# Fitting a helical minibinder to a MerR-type protein

The target is an HTH MerR-type domain-containing protein from Bacillales. The binding site runs along its C-terminal helices, from Cys85 to Asp137, and mixes hydrophobic patches with charged side chains.

Target sequence: MYRIGEIASLMDISKRTIDYYTQIGLLNPVRTDSNYRMYGEDCIKILEMVEHYKTLNMPLGEIKSSIKMINSNNEIDQAKVEKHCEQIGVLMEHLKEEIKVIEPILQKLSHHEKEMLVNKLSLQGVTLAQTLLLLFD

The starting binder has 77 residues and meets the site with two helices: NRRREREERRREMRRLMRELRRELLEAIRQLREAPEELRNSGSASRRERDETILKILDLLIKIIDISERMLDVIRQQ

Co-folded model of the target and the binder:
Amino acid sequence: MYRIGEIASLMDISKRTIDYYTQIGLLNPVRTDSNYRMYGEDCIKILEMVEHYKTLNMPLGEIKSSIKMINSNNEIDQAKVEKHCEQIGVLMEHLKEEIKVIEPILQKLSHHEKEMLVNKLSLQGVTLAQTLLLLFD
Amino acid sequence: NRRREREERRREMRRLMRELRRELLEAIRQLREAPEELRNSGSASRRERDETILKILDLLIKIIDISERMLDVIRQQ
């Protein structure tokens, strides 16, 4: 369990951002008898998912909806699942096209530029794949 | 028997989905290890580093292709 300053430092996210995520219901800390917010391991996992979804250029409202759908075991709105699958498919197509554009010019890039680009693409690809795995586990 | 055929198709689709998930997890594992190999290859030749970068791009295409196949299976259900 972490106080707001501790989880902010751990995740390298500002306290203001943690407070905002709490306000909008994305994080659900426990209040102590001393009226302190305490953030658990579930909040760390949610923050990791938010950072992953941000790499997909997904608006925060959509990130919140996706996380709620992934964490729900009881009721899955079929229309929301279909929309999320559509979004993943579109993002996968865009990523594939980026790779196709990059491959013919790869030899023109410096080693540092190649590394930066490949790391960015790898993060995007893994994030999309992990999102898909979580939706259908 | 049409009921029996539908049940067999559903079993086959579940079997396919499990295999695709396993393939996807393995490809993700390989992709995560490849950047580590690139950073640890400080003495590697330019050719060896370029080969690693091409391997990473091939793994990304494989991940995308497996993911698209999984989405197609989901859409058929």

All structures and outcomes here come from computation, not from experiment. Each mutant is built from the working design, the best up to that point, and compared with it. Edits are always in the binder, and residues numbered above 77 always belong to the target.

## The ends of the site

Are arginine 21 to histidine and leucine 25 to isoleucine, both against the target's Leu133, expected to raise or lower affinity? To lower it. Both replacements still reach Leu133, but the binder's Ile28 loses Val126, which may reflect a looser first helix.

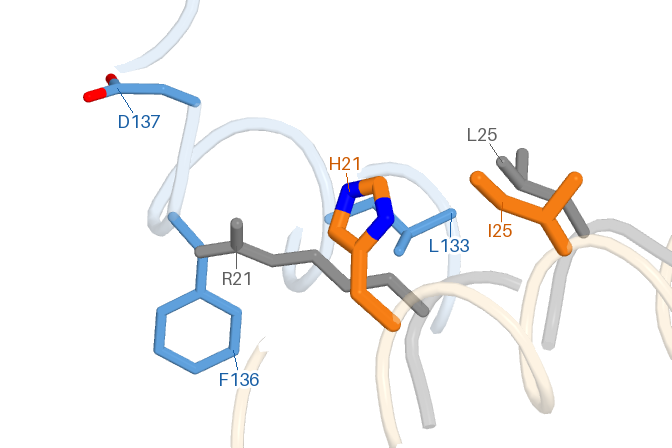
Arginine 21 to histidine and leucine 25 to isoleucine near Leu133, Phe136 and Asp137, with old side chains gray, new ones orange and target residues blue. The close-ups each come from a single predicted structure, whose polar contacts are dashed; the text follows the consensus of the predictions, so the two can differ.

The next mutant combines leucine 38 to isoleucine, arginine 49 to glutamine, isoleucine 53 to alanine and isoleucine 74 to serine. The originals respectively graze Glu115, meet His111, lie against Leu106, Lys114 and Val118, and touch Phe136. Is binding predicted to strengthen or weaken? To strengthen, and this becomes the working design.

Ile38 settles against Glu115 and Val118, its backbone hydrogen-bonding to His111, while Ala53 keeps only Leu106. The binder's Arg39 gains a salt bridge to Glu115, and its Met17 reaches Phe136. The smaller alanine may let the helices sit closer, though no edit can be credited alone.

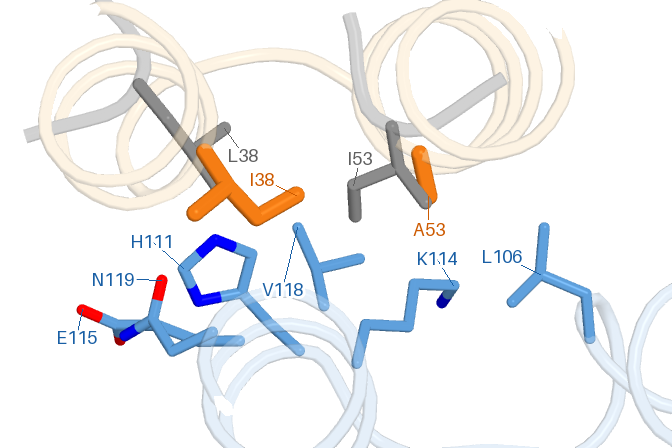
Isoleucine 53 to alanine and leucine 38 to isoleucine near Leu106, Lys114, Glu115 and Val118.

Gly42 hydrogen-bonds to His111 through its backbone, and Leu71 touches Cys85, Leu132 and Phe136. Is the binder worse after glycine 42 to glutamate and leucine 71 to isoleucine? No, predicted binding is about the same, and the edits are not kept. Ile71 loses Leu132, but the binder's Leu24 picks it up. Its Arg39 loses the Glu115 salt bridge while its Arg75 forms one with Glu82, so gains may offset losses.

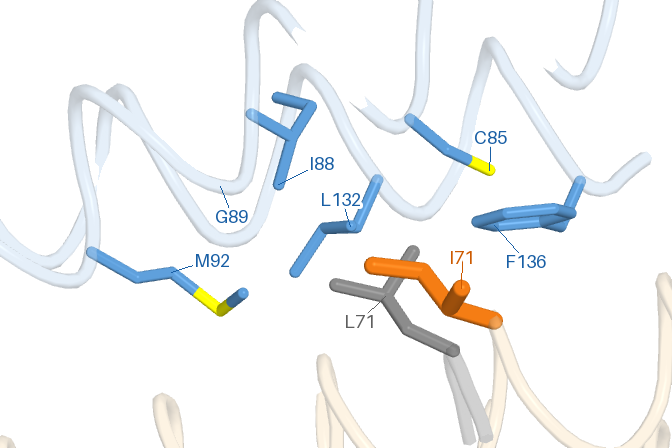
Leucine 71 to isoleucine near Cys85, Leu132 and Phe136.

## The central helix faces

Where does a mutant with leucine 24 to alanine, arginine 46 to histidine, aspartate 50 to tyrosine and isoleucine 56 to leucine land? Leu24 covers Ala129 and Leu133, Arg46 hydrogen-bonds to the target's backbone, Asp50 pairs with Lys114, and Ile56 touches Val118. Predicted binding falls far below the working design's, with no reliable placement. Losing both hydrophobic bulk and a salt bridge could explain it.

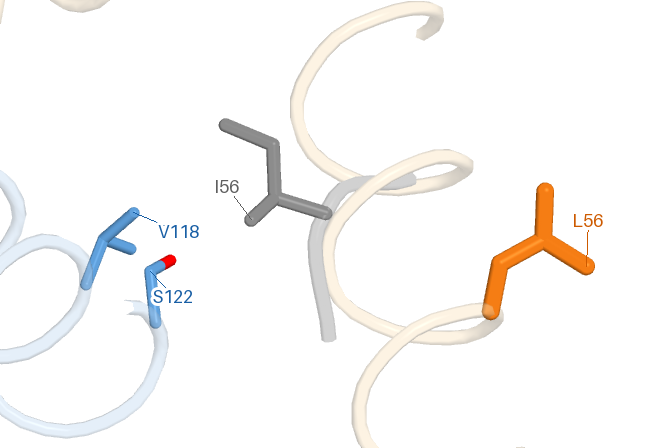
Isoleucine 56 to leucine, overlaid on the earlier pose near Val118 and Ser122.

Leu31 rests on Ser122 and Val126, Asp58 sits near the like-charged Glu103, Ile63 skims Gly125 and Ala129, and Met70 meets Phe136. Do leucine 31 to arginine, aspartate 58 to glutamate, isoleucine 63 to leucine and methionine 70 to arginine hold the target more firmly? Far less firmly, by prediction, and no dependable complex emerges. The arginines put charge on largely nonpolar surfaces, a likely cost.

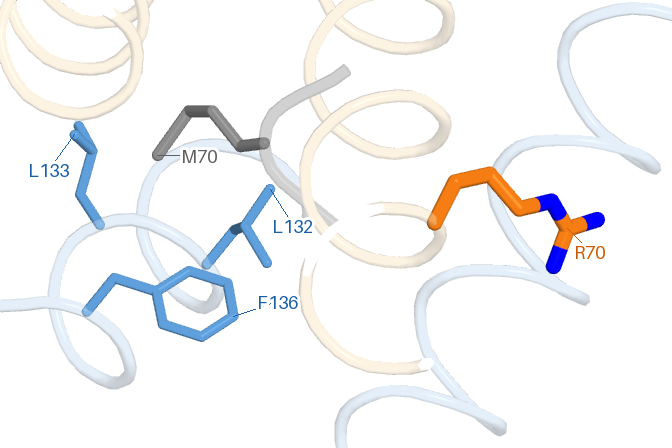
Methionine 70 to arginine, overlaid on the earlier pose near Leu132, Leu133 and Phe136.

Are alanine 53 to lysine, beside Leu106, and isoleucine 63 to phenylalanine, over Gly125 and Ala129, expected to enhance or reduce affinity? To reduce it sharply, leaving the binding arrangement uncertain. Lysine would bring positive charge near the target's Lys114, and the ring may not fit.

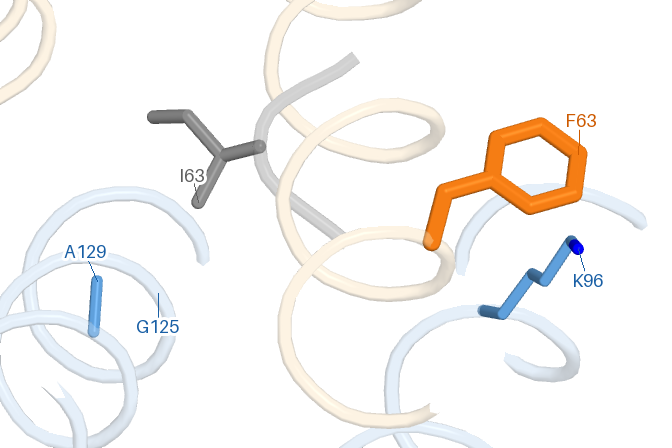
Isoleucine 63 to phenylalanine, overlaid on the earlier pose near Gly125 and Ala129.

Gln49 touches His111, and Ile64 nestles among Met92, Leu95 and Lys96. Are glutamine 49 to tyrosine and isoleucine 64 to asparagine predicted to strengthen or weaken binding? To weaken it greatly. Tyr49 keeps His111, but Asn64 only brushes its neighbors, and the binder moves, pulling its Leu24 off Ala129 and Leu133. A polar amide probably suits this greasy patch poorly.

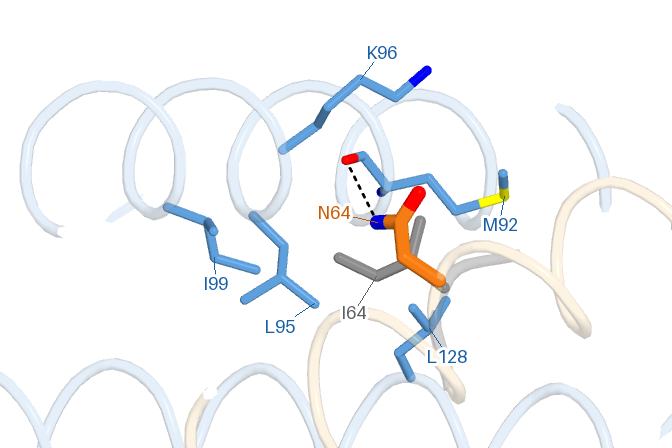
Isoleucine 64 to asparagine near Met92, Leu95, Lys96 and Leu128.

Is the binder worse after leucine 31 to valine, at Ser122 and Val126, and serine 67 to asparagine, at Met92? Yes, it is predicted to be much worse, and cannot be placed reliably. Valine may be too short and asparagine too bulky, and both favor helices only weakly.

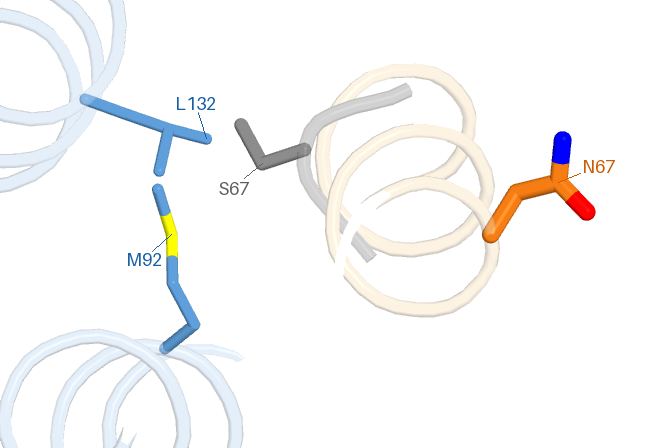
Serine 67 to asparagine, overlaid on the earlier pose near Met92 and Leu132.

Arg21 hydrogen-bonds to the Leu133 backbone, Leu54 touches Leu106, Leu60 spans Ile99, Leu121 and Ser122, and Ile64 sits by Met92. Where do arginine 21 to valine, leucine 54 to phenylalanine, leucine 60 to glutamine and isoleucine 64 to alanine leave predicted binding? Far below the working design, without a trustworthy structure. The last two edits remove central hydrophobic surface, a plausible cause.

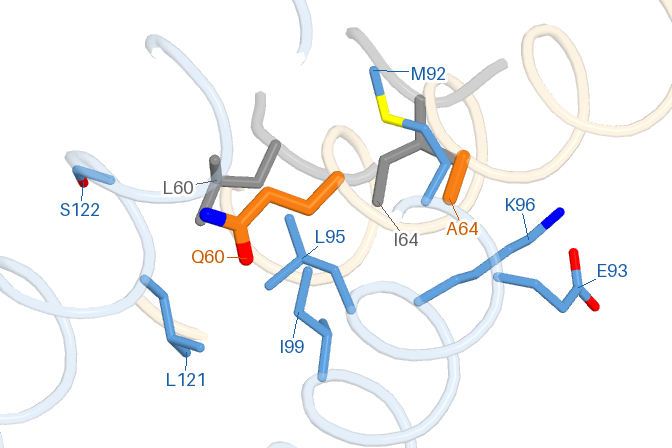
Leucine 60 to glutamine and isoleucine 64 to alanine, overlaid on the earlier pose near Met92, Leu95, Ile99 and Leu121.

Ile38, Gly42 and Gln49 all contact His111, while Ile63 lightly meets Gly125 and Ala129. Do isoleucine 38 to arginine, glycine 42 to tyrosine, glutamine 49 to leucine and isoleucine 63 to tyrosine give a firmer grip? The predicted grip is far weaker, with no credible docking. Crowding is possible, but there are no contacts to confirm it.

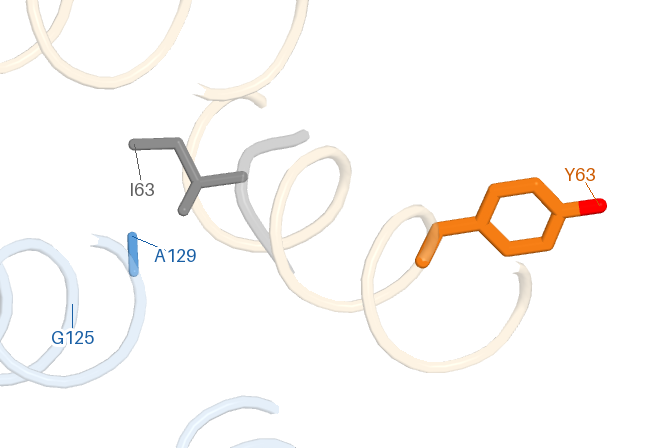
Isoleucine 63 to tyrosine, overlaid on the earlier pose near Gly125 and Ala129.

Are leucine 60 to phenylalanine, between Ile99 and Leu121, and methionine 70 to glutamate, against Phe136, expected to raise or lower affinity? To lower it steeply, and the placement is again uncertain. The ring may overfill its space, and a carboxylate is a poor partner for an aromatic face.

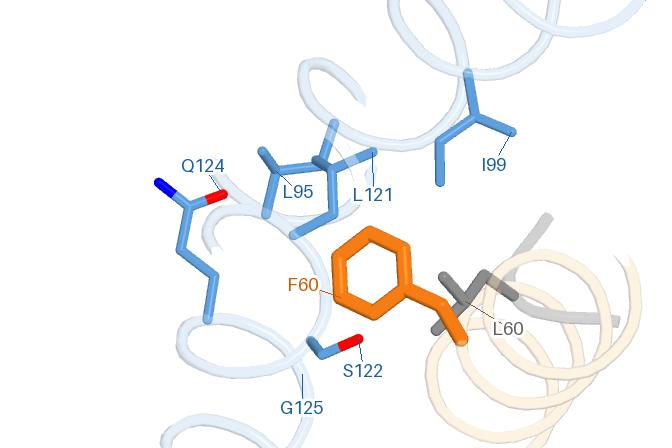
Leucine 60 to phenylalanine near Ile99, Leu121 and Ser122.

## The stretch from Glu115 to Leu133

Leu31 lies on Ser122 and Val126, Arg32 and Pro35 graze Gln130 and Asn119 respectively, and Arg39 pairs with Glu115. Are leucine 31 to methionine, arginine 32 to tryptophan, proline 35 to alanine and arginine 39 to leucine predicted to strengthen or weaken binding? To weaken it greatly. Trp32 reaches the target's His52 and Tyr53, and Leu39 trades its predecessor's salt bridge for the target's Thr55 and Leu56. The contacts alone do not explain so large a drop.

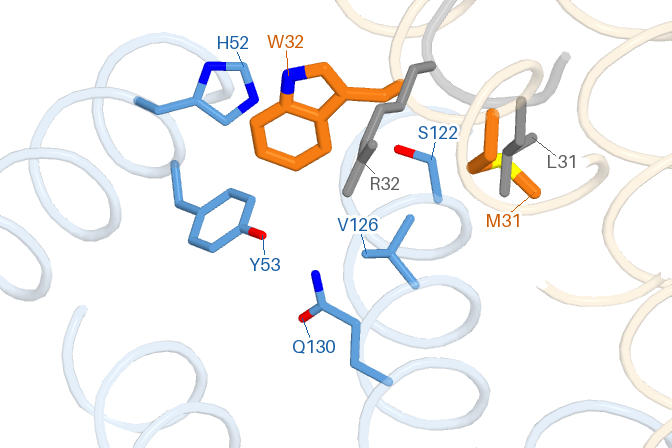
Arginine 32 to tryptophan and leucine 31 to methionine near the target's His52, Tyr53, Ser122 and Val126.

Arg21 bonds to Leu133, Asp58 neighbors Glu103, Leu60 contacts Ile99 and Leu121, and Asp65 pairs with Lys96. Is the binder worse after arginine 21 to phenylalanine, aspartate 58 to asparagine, leucine 60 to valine and aspartate 65 to leucine? Yes, far worse in prediction, with no convincing complex. Any relief of repulsion at Glu103 is presumably outweighed by lost polar bonds and thinner packing.

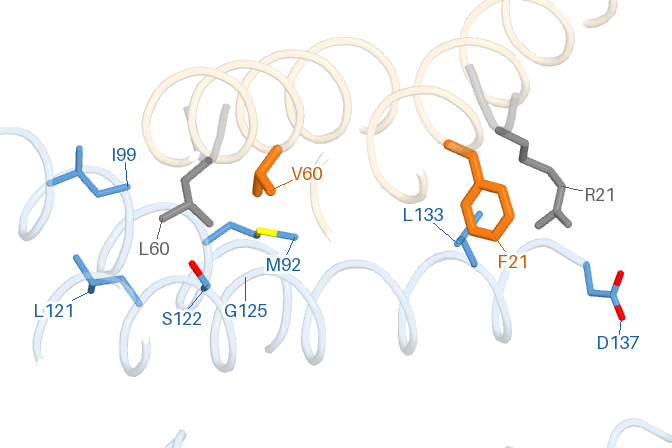
Arginine 21 to phenylalanine and leucine 60 to valine, overlaid on the earlier pose near Ile99, Leu121, Leu133 and Asp137.

Where does a mutant with leucine 31 to phenylalanine, leucine 57 to phenylalanine, isoleucine 64 to leucine and methionine 70 to histidine land? The originals touch Ser122 and Val126, Ile99 and Leu106, the Met92 patch, and Phe136, respectively. It lands below the working design in predicted binding. Phe57 reaches further, to Ile102, Val118 and Leu121, but Phe31 slides to Glu115 and Val118, and the binder's Leu24 loses Ala129 and Leu133. The rings may be pushing the binder out of register.

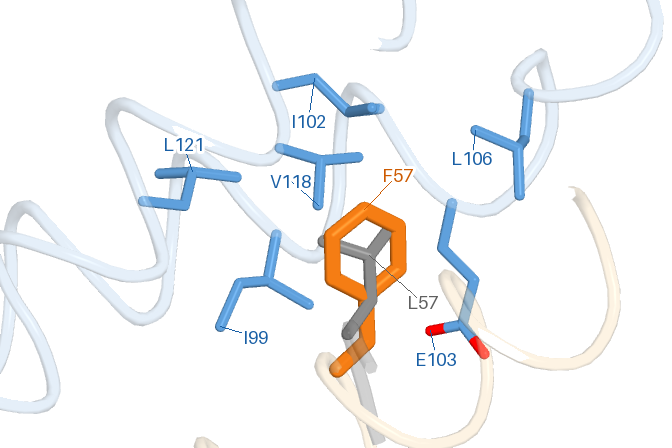
Leucine 57 to phenylalanine near Ile99, Ile102, Leu106, Val118 and Leu121.

Do leucine 24 to phenylalanine, on Ala129 and Leu133, and arginine 39 to lysine, paired with Glu115, hold the target more firmly? No, the predicted hold is far weaker. The binder slides, taking Phe24 to Ser122, Gly125 and Val126, and Lys39 to His111. The ring may be too large for leucine's seat.

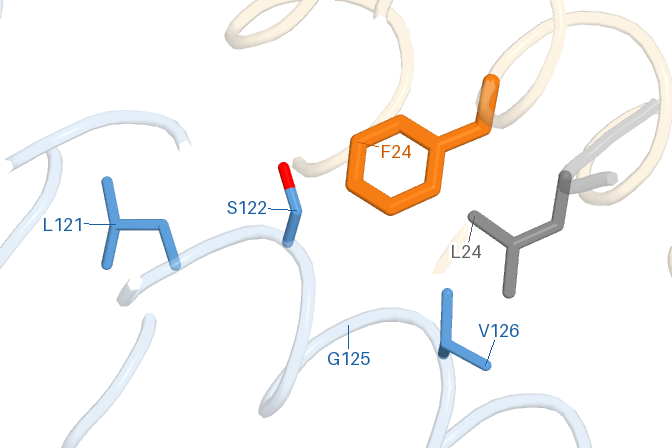
Leucine 24 to phenylalanine near Ser122, Gly125 and Val126, with the old binder overlaid on the new pose.

Pro35 only brushes Asn119, and Ile61 touches Ile99. Are proline 35 to leucine and isoleucine 61 to leucine expected to enhance or reduce affinity? To enhance it greatly, and this becomes the working design. Leu35 lies against Val118, Asn119 and Ser122, while Leu61 keeps Ile99. The gain comes although the binder's Arg39 loses its salt bridge. Leucine probably fills space that proline left open and may steady the helix, though neither edit is tested alone.

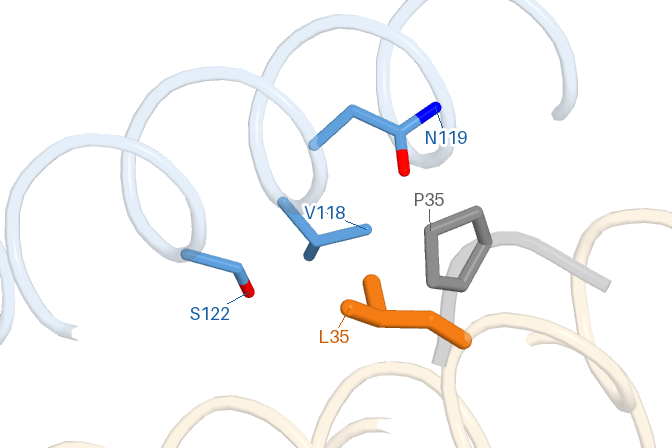
Proline 35 to leucine near Val118, Asn119 and Ser122.

Arg21 now bonds to the backbone of Leu133 and Phe136 and pairs with Asp137. Arg46 bonds to the backbone of Gln107 and Leu109, near the like-charged Lys114. Are arginine 21 to lysine and arginine 46 to glutamine predicted to strengthen or weaken binding? Neither, and the edits are not kept. Lys21 retains the Phe136 bond and Gln46 the Gln107 bond, and reduced repulsion may offset the lost interactions.

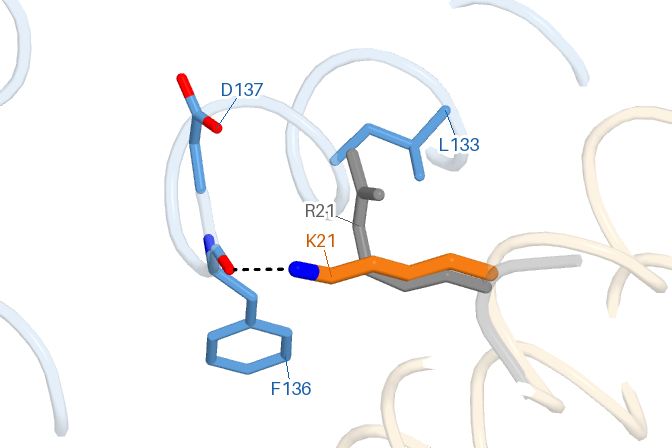
Arginine 21 to lysine near Leu133, Phe136 and Asp137.

## What the target wants

The best design carries Leu35, Ile38, Gln49, Ala53, Leu61 and Ser74. It has a confidently modelled interface and is predicted to bind far better than the start.

Final sequence: NRRREREERRREMRRLMRELRRELLEAIRQLREALEEIRNSGSASRREQDETALKILDLLLKIIDISERMLDVSRQQ

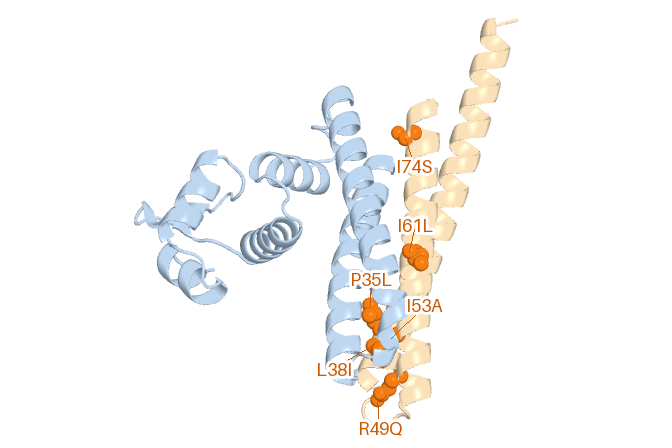
The final complex, with the target pale blue, the binder pale orange and side chains that differ from the start as orange spheres.

The predictions favor an aliphatic core. On the binder's second helix, Leu57, Leu60, Leu61 and Ile64 cover the strip from Met92 to Leu106, with Met70 and Leu71 against Phe136. On its first, Leu24 and Leu25 cover Leu133, Leu31 meets Ser122, and Leu35 and Ile38 flank Val118. Small side chains appear to suit binder positions 53 and 67.

Polar contacts line the rim: the binder's Asp50 pairs with Lys114 and its Glu68 with Lys96, while long hydrogen-bond donors at 21 and 46 reach the target's backbone. The salt bridge to Glu115 looks dispensable.

The predictions disfavor mutants with aromatic rings at binder positions 24, 31, 60 or 63, polar or shortened side chains at 60 or 64, or charge at 31 or 70. Because every mutant combines edits, these preferences remain inferences.